Q: A histidine sits one helical turn from a pair of arginines on zebrafish Ribonuclease-like 3. What does that surface want from a 90-residue minibinder?

The target sequence is: QPAEIRRRYEHFLTQHVYGGITEQTCDRVMRQRRITRFPTGNDCKEVNTFIQANGNHVRTVCTGGGTRQTDNRDLYMSNNQFTVITCTLRSGERHPNCRYRGKESSRKIVVACEGEWPTHYEKGVIV

The starting binder is: MAKTRKELMSELLDDVEYVVDDAQELVDHLIEEGASKSRATRTAQEMENQIEEYENNLSFDDPENRERFRQIMRFYKKLLRELRRYIRSR

Structure prediction before any mutation:
């Protein structure tokens, strides 16, 4: 249903998509978006990838800007590379004390699509 | 209208799936970066503990939710096997 897919898409956007992400902003964005290891609590998530793009650009991976993978889960790999920032936990166990190192790279992204909507970030592929 | 029990349990399954997706991101990261055997082993133990906790504490009355849970756990166990293969190769 649209509402169920919308909820998962909005979670995907919050978790993995921000055009303003940089290597230096991991701490702030992880804290402000409340990105944690578990849905409840404030434990630091150990690694999180942000796609440096707007949501509409990422959606194109599900609508002609990506190629369906032959495996399960309706996975699509982007045709073009995206800049991604990988935020890796450097110290701390709980927000607000989670401290991250950001690393920029260029990768094709693989996402799960429910119809035209990306709902999960699977991985980045170095070309 | 208030959410049904089926809908509330489906949202719980979304959360479980997010934990598993986060674990996949971590496993892929550890393998790509060539993480130490010790670090990967701790992660594998944490994943095994989480699988046991979910399977021991969650049950679903609705057949659709029950099947979805089974599929999520199968995938999580597949991730654990992948990480264990990496550990053995170190």
């Amino acid at each position: 249903q649209p509402a169920e897919i919308r909820r998962r898409y909005e979670h995907f956007l919050t978790q993995h998509v921000y055009g303003g992400i940089t290597e230096q902003t991991c701490d702030r964005v992880m804290r402000q978006r409340r990105i944690t290891r578990f849905p409840t609590g404030n434990d630091c998530k150990e690694v999180n990838t942000f796609i440096q793009a707007n949501g509409n650009h990422v959606r194109t991976v599900c609508t002609g800007g990506g190629t369906r993978q032959t495996d399960n889960r309706d996975l699509y790999m982007s045709n073009n590379q995206f800049t991604v920032i990988t935020c890796t936990l450097r110290s701390g166990e709980r927000h607000p004390n989670c401290r991250y190192r950001g690393k920029e790279s260029s990768r094709k992204i693989v996402v799960a699509c429910e119809g035209e909507w990306p709902t999960h970030y699977e991985k980045g592929v170095i070309v | 209208m208030a959410k049904t029990r089926k809908e509330l349990m489906s949202e719980l399954l979304d959360d479980v799936e997010y934990v598993v997706d986060d674990a996949q991101e971590l496993v892929d990261h550890l393998i790509e970066e060539g993480a130490s055997k010790s670090r990967a082993t701790r992660t594998a133990q944490e994943m095994e503990n989480q699988i046991e906790e979910y399977e021991n504490n969650l049950s679903f009355d609705d057949p659709e939710n029950r099947e979805r849970f089974r599929q999520i756990m199968r995938f999580y166990k597949k991730l654990l096997r992948e990480l264990r293969r990496y550990i053995r190769s170190r």

A: Every structure and every effect on binding here is a computational prediction, not a measurement. The binder meets the target mainly through its first helix.

Q: The first trial changes the binder from Y to W at position 18, against target H11, and F to R at position 75, on helix 3, grazing target R73. How would you describe the impact?

A: Positive, most likely, so this becomes the parent sequence. W18 hydrogen-bonds to target H11 and also lies against target R7 and R8. R75 forms a salt bridge with target E122, despite nearby target R73. Either replacement could be responsible.

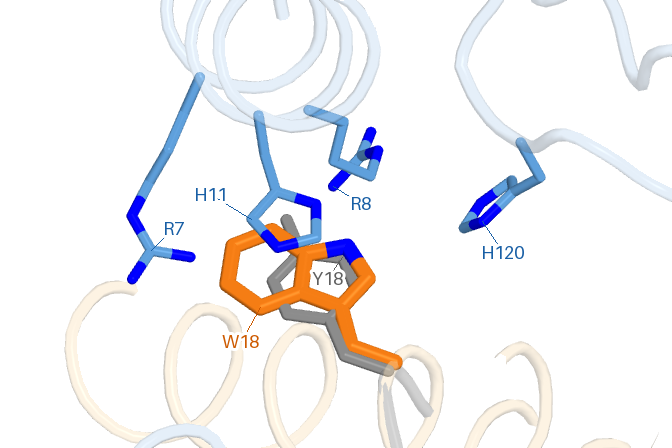
Y to W at position 18 beside target R7, R8 and H11, with the old side chain gray, the new orange and target residues blue. Only one of the repeated predictions is pictured each time, with dashes for its possible hydrogen bonds; the discussion ignores those that don't recur across predictions.

Q: Take E to Q at position 17, which lacks steady contact, and R to H at position 75, the partner of target E122. Favourable or unfavourable?

A: Unfavourable, by prediction. H75 only brushes target R73, and the lost salt bridge may explain the decline.

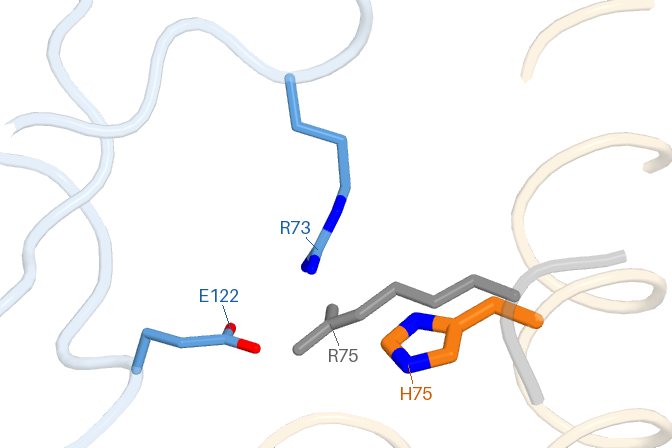
R to H at position 75, near target R73 and E122.

Q: Do W to Q at position 18, on target R7, R8 and H11, and D to Q at position 22, bonded to target Q15 and K45, strengthen or weaken the complex?

A: Neither, as modelled. Q18 keeps the hydrogen bond to target H11, while Q22 bonds to the backbone of target T36, perhaps offsetting its lost salt bridge.

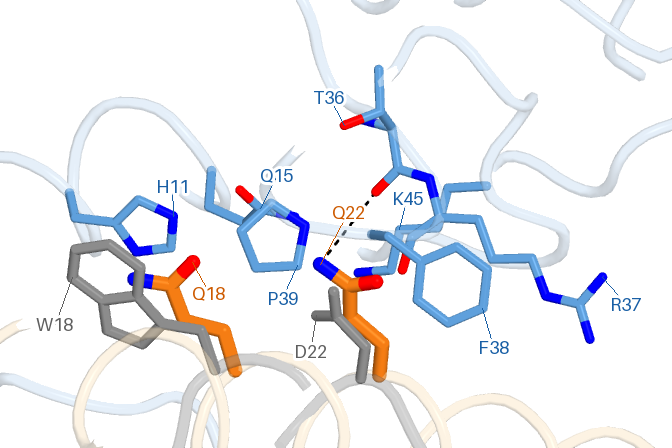
W to Q at position 18 and D to Q at position 22, near target H11, T36 and K45.

Q: Next come E to L at position 17, without steady contact, Q to W at position 24, grazing target E122, and R to Y at position 75, bridging to that glutamate. Is affinity reduced?

A: No, predicted affinity holds. L17 makes little contact, but W24 and Y75 hydrogen-bond to target E122, suggesting that neutral donors can serve there.

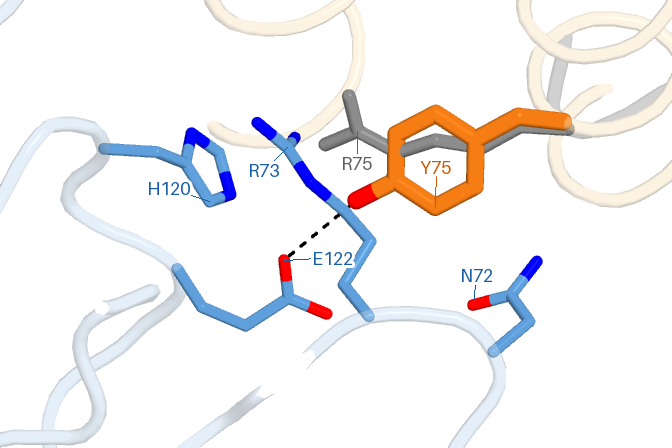
R to Y at position 75, near target R73 and E122.

Q: Evaluate E to D at position 11, on target R7, D to Q at position 15, on target R7 and P39, and W to N at position 18, on target R7, R8 and H11.

A: This probably underperforms the parent sequence. D11 gains a salt bridge to target R7, but binder positions 14 and 15 lose theirs, and N18 retains only target H11. The cost may be shared.

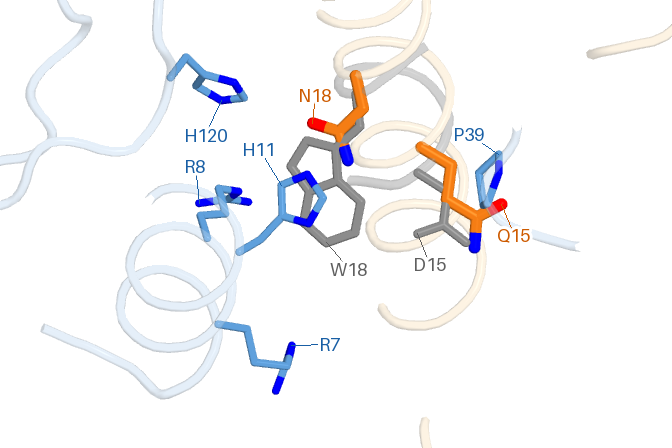
W to N at position 18 and D to Q at position 15, near target R7, H11 and P39.

Q: Consider W to G at position 18, on that same patch, D to L at position 21, hydrogen-bonded to target H120, and H to T at position 29, on target V47 and T88. Worth synthesizing for tighter binding?

A: No, it is predicted to bind far worse. G18 has no stable contact, L21 cannot keep the hydrogen bond, and T29 loses target T88. Binder D14 also releases target R8. Glycine may loosen the helix, though its effect is not isolated.

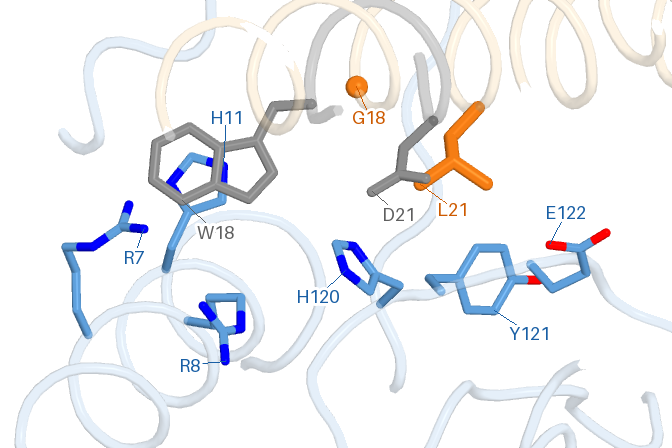
D to L at position 21 and W to G at position 18, near target H11 and H120.

Q: What is the impact of E to I at position 11, on target R7, with M to N at position 9 and S to A at position 38, both outside the interface?

A: Negligible, most likely. I11 still rests against target R7, so that contact seems not to need a charge.

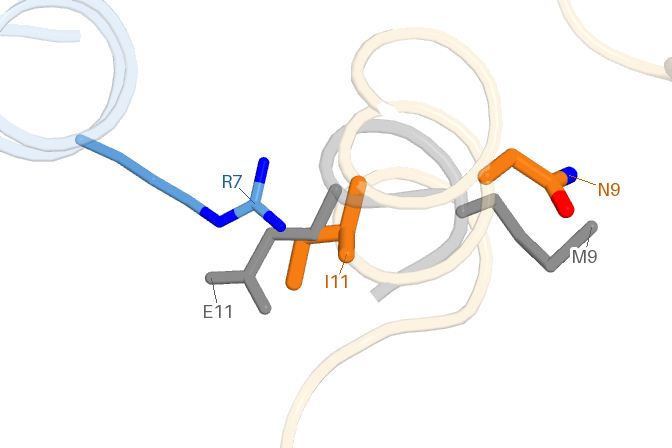
E to I at position 11 and M to N at position 9, with target R7.

Q: Is M to Q at position 9, outside the interface, favourable alongside W to Y at position 18, on target R7, R8 and H11?

A: It looks neutral in the prediction. Y18 contacts target H11 and H120. Since restoring tyrosine is tolerated, R75 may account for more of the first gain.

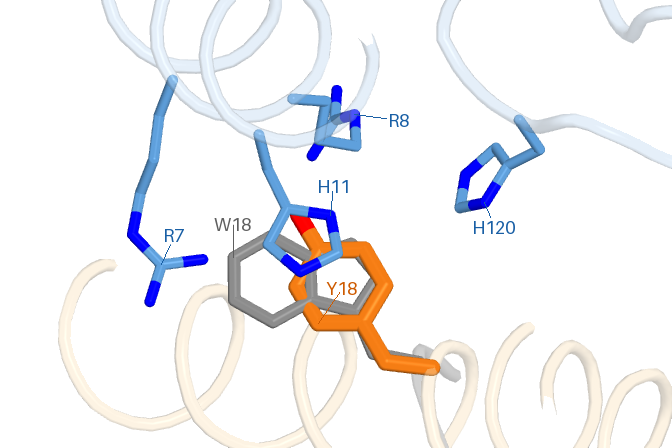
W to Y at position 18, near target H11 and H120.

Q: Do E to W at position 11, on target R7, and D to L at position 15, salt-bridged to it, strengthen or weaken the complex?

A: Neither is expected. W11 lies against target R7 and L15 against target P39, so the salt bridge appears dispensable.

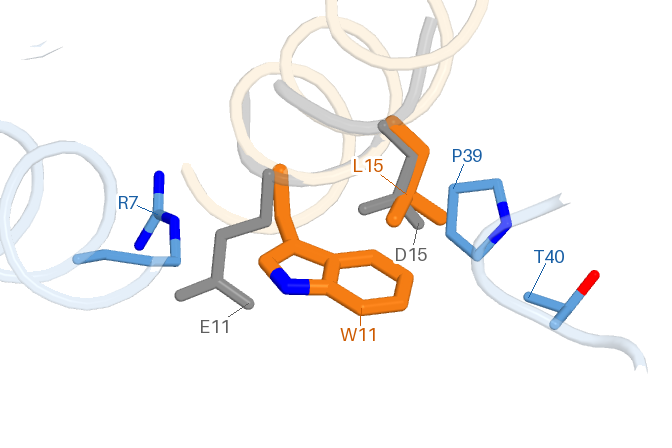
D to L at position 15 and E to W at position 11, near target R7 and P39.

Q: Binder E25 pairs with target K45, hydrogen-bonds to target T49 and touches target V47 and N48. Does E to T at position 25 reduce affinity, together with Q to I at position 50, which skims target F38?

A: Yes, computed affinity falls. I50 settles against target F38, but T25 keeps only target V47. Threonine is uncharged and probably too short for the polar network.

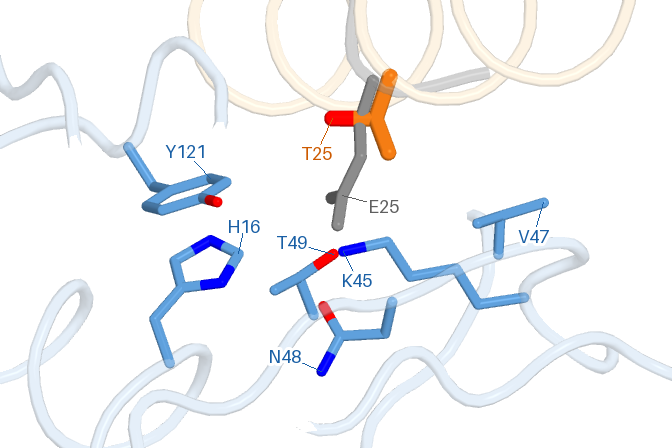
E to T at position 25, near target K45, V47 and T49.

Q: How do S to E at position 10 and Q to N at position 24, faintly touching target E4 and E122 respectively, compare with the parent sequence?

A: They probably outperform it, and both are carried forward. E10 has no lasting contact and N24 still only grazes target E122. Binder V19 gains target F38, but does so in unimproved variants too, so the contacts leave this unexplained.

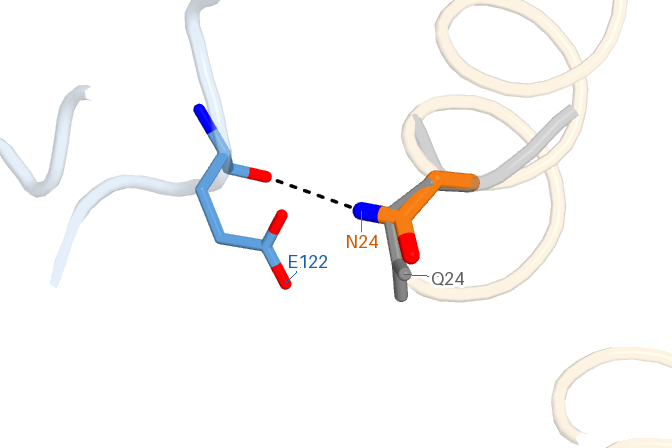
Q to N at position 24, near target E122.

Q: Is it worth synthesizing D to Y at position 15, on target R7 and P39, with H to F at position 29, on target V47?

A: Probably not; predicted binding is unchanged. Y15 keeps target P39 but gives up the salt bridge, while F29 adds target T88, apparently to no net benefit.

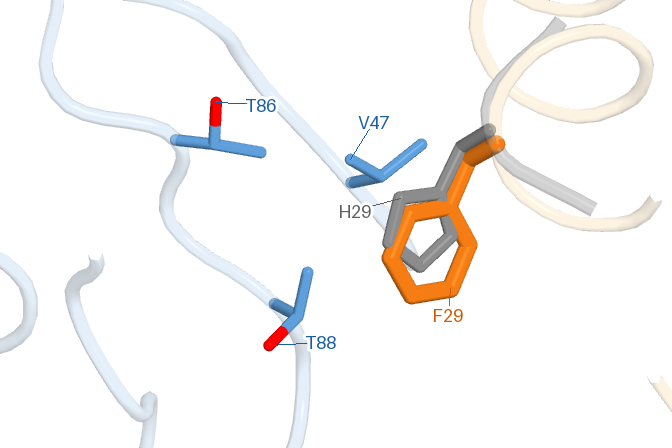
H to F at position 29, near target V47 and T88.

Q: How would you describe L to Y at position 26, on target E46, with D to N at position 28, skimming target E122 and K123?

A: Most likely negligible. Y26 adds target V47, while binder R39 loses its salt bridge to target E46, possibly an even trade.

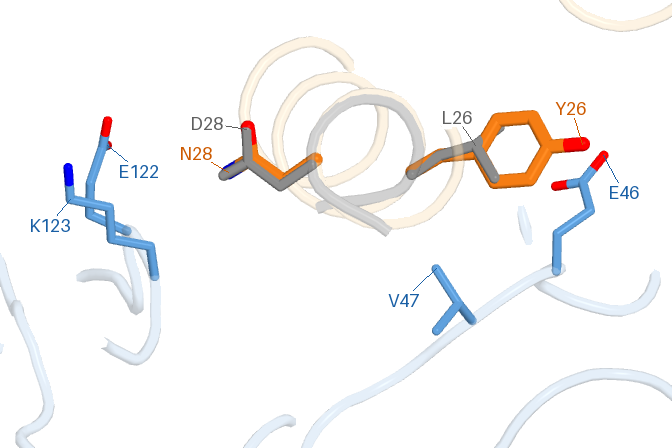
L to Y at position 26 and D to N at position 28, near target E46, V47 and K123.

Q: Are W to F at position 18, on target R7, R8 and H11, and R to K at position 42, without steady contact, favourable or unfavourable?

A: Neither, as modelled. F18 covers target R8, H11 and P39, so a smaller ring seems sufficient.

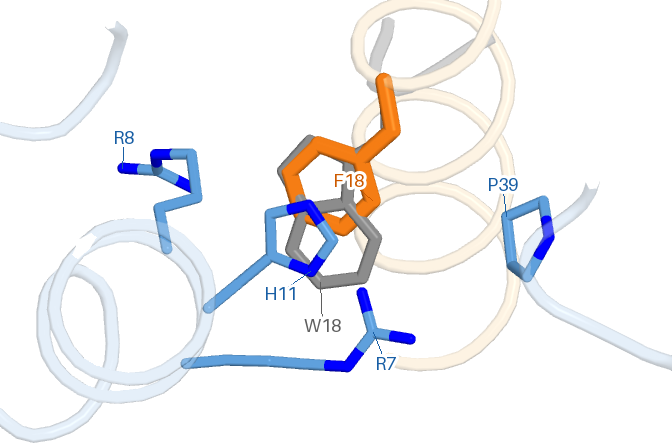
W to F at position 18, near target R8, H11 and P39.

Q: Take W to Y at position 18, on the histidine and arginine patch, L to N at position 26, on target E46, and R to Y at position 75, on target R73 and E122. Stronger or weaker?

A: The predicted complex is about as strong. N26 makes little contact, but Y18 holds target H11 and Y75 hydrogen-bonds to target E122, which may suffice.

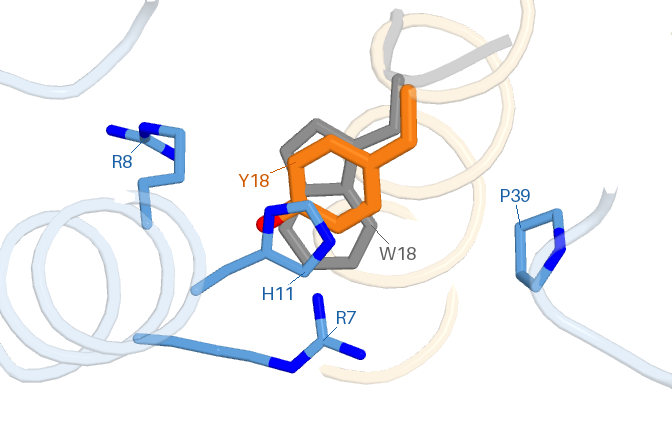
W to Y at position 18, near target R7, R8 and H11.

Q: Does W to Y at position 18 reduce affinity when paired instead with E to Y at position 32, salt-bridged to target R107?

A: No, computed affinity stays level. Y18 touches target H11, P39 and H120, and Y32 finds target I126. Binder R75 loses its bridge to target E122, but binder N24 hydrogen-bonds there, perhaps compensating.

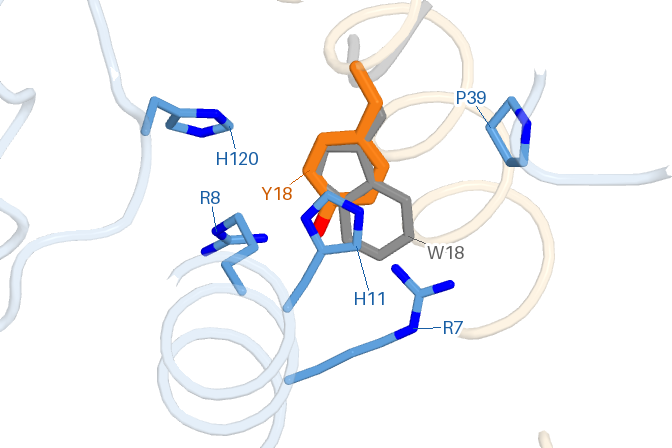
W to Y at position 18, near target H11, P39 and H120.

Q: Evaluate E to I at position 11, on target R7, D to S at position 22, salt-bridged to target K45, and D to N at position 28, skimming target E122 and K123.

A: This probably outperforms the parent sequence slightly, and replaces it. I11 and N28 keep similar contacts, while S22 only brushes target R37 and K45. The contacts do not explain the gain.

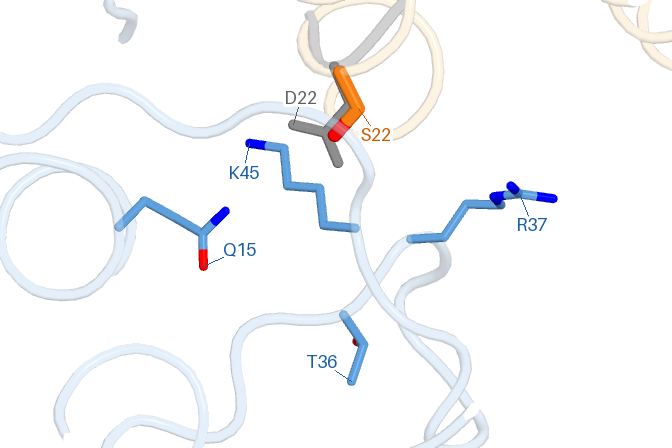
D to S at position 22, near target R37 and K45.

Q: Which design is best overall?

A: That one, with a confidently modelled interface and far better predicted binding than the start. It carries E10, I11, W18, S22, N24, N28 and R75: MAKTRKELMEILLDDVEWVVDSANELVNHLIEEGASKSRATRTAQEMENQIEEYENNLSFDDPENRERFRQIMRRYKKLLRELRRYIRSR

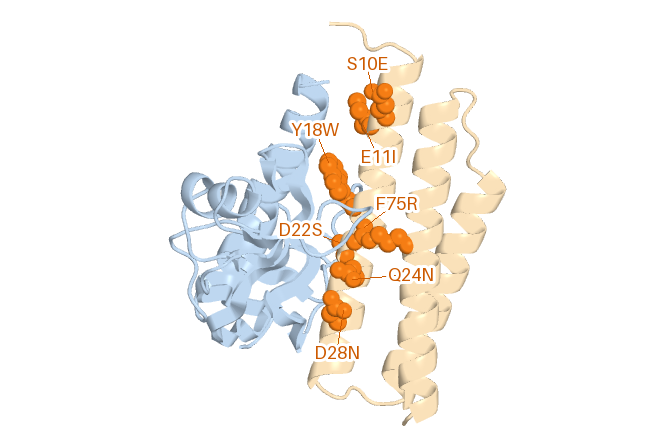
The final complex, with the target pale blue, the binder pale orange and side chains that differ from the start as orange spheres.

Q: So what does this target want?

A: The predictions favour a helix presenting acids to basic and polar groups: binder E25 to target K45 and T49, binder D14 to target R7 and R8, and binder D21 to target H120. They favour an aromatic ring at position 18 against target H11, although glutamine is tolerated, and a long donor at position 75, arginine or tyrosine, that reaches target E122. Binder positions 11, 15, 22 and 26 accept varied side chains.

Because replacements come in groups, the cautions are inferences: avoid shortening position 25, histidine at 75, and glycine or asparagine at 18, especially while removing polar contacts nearby.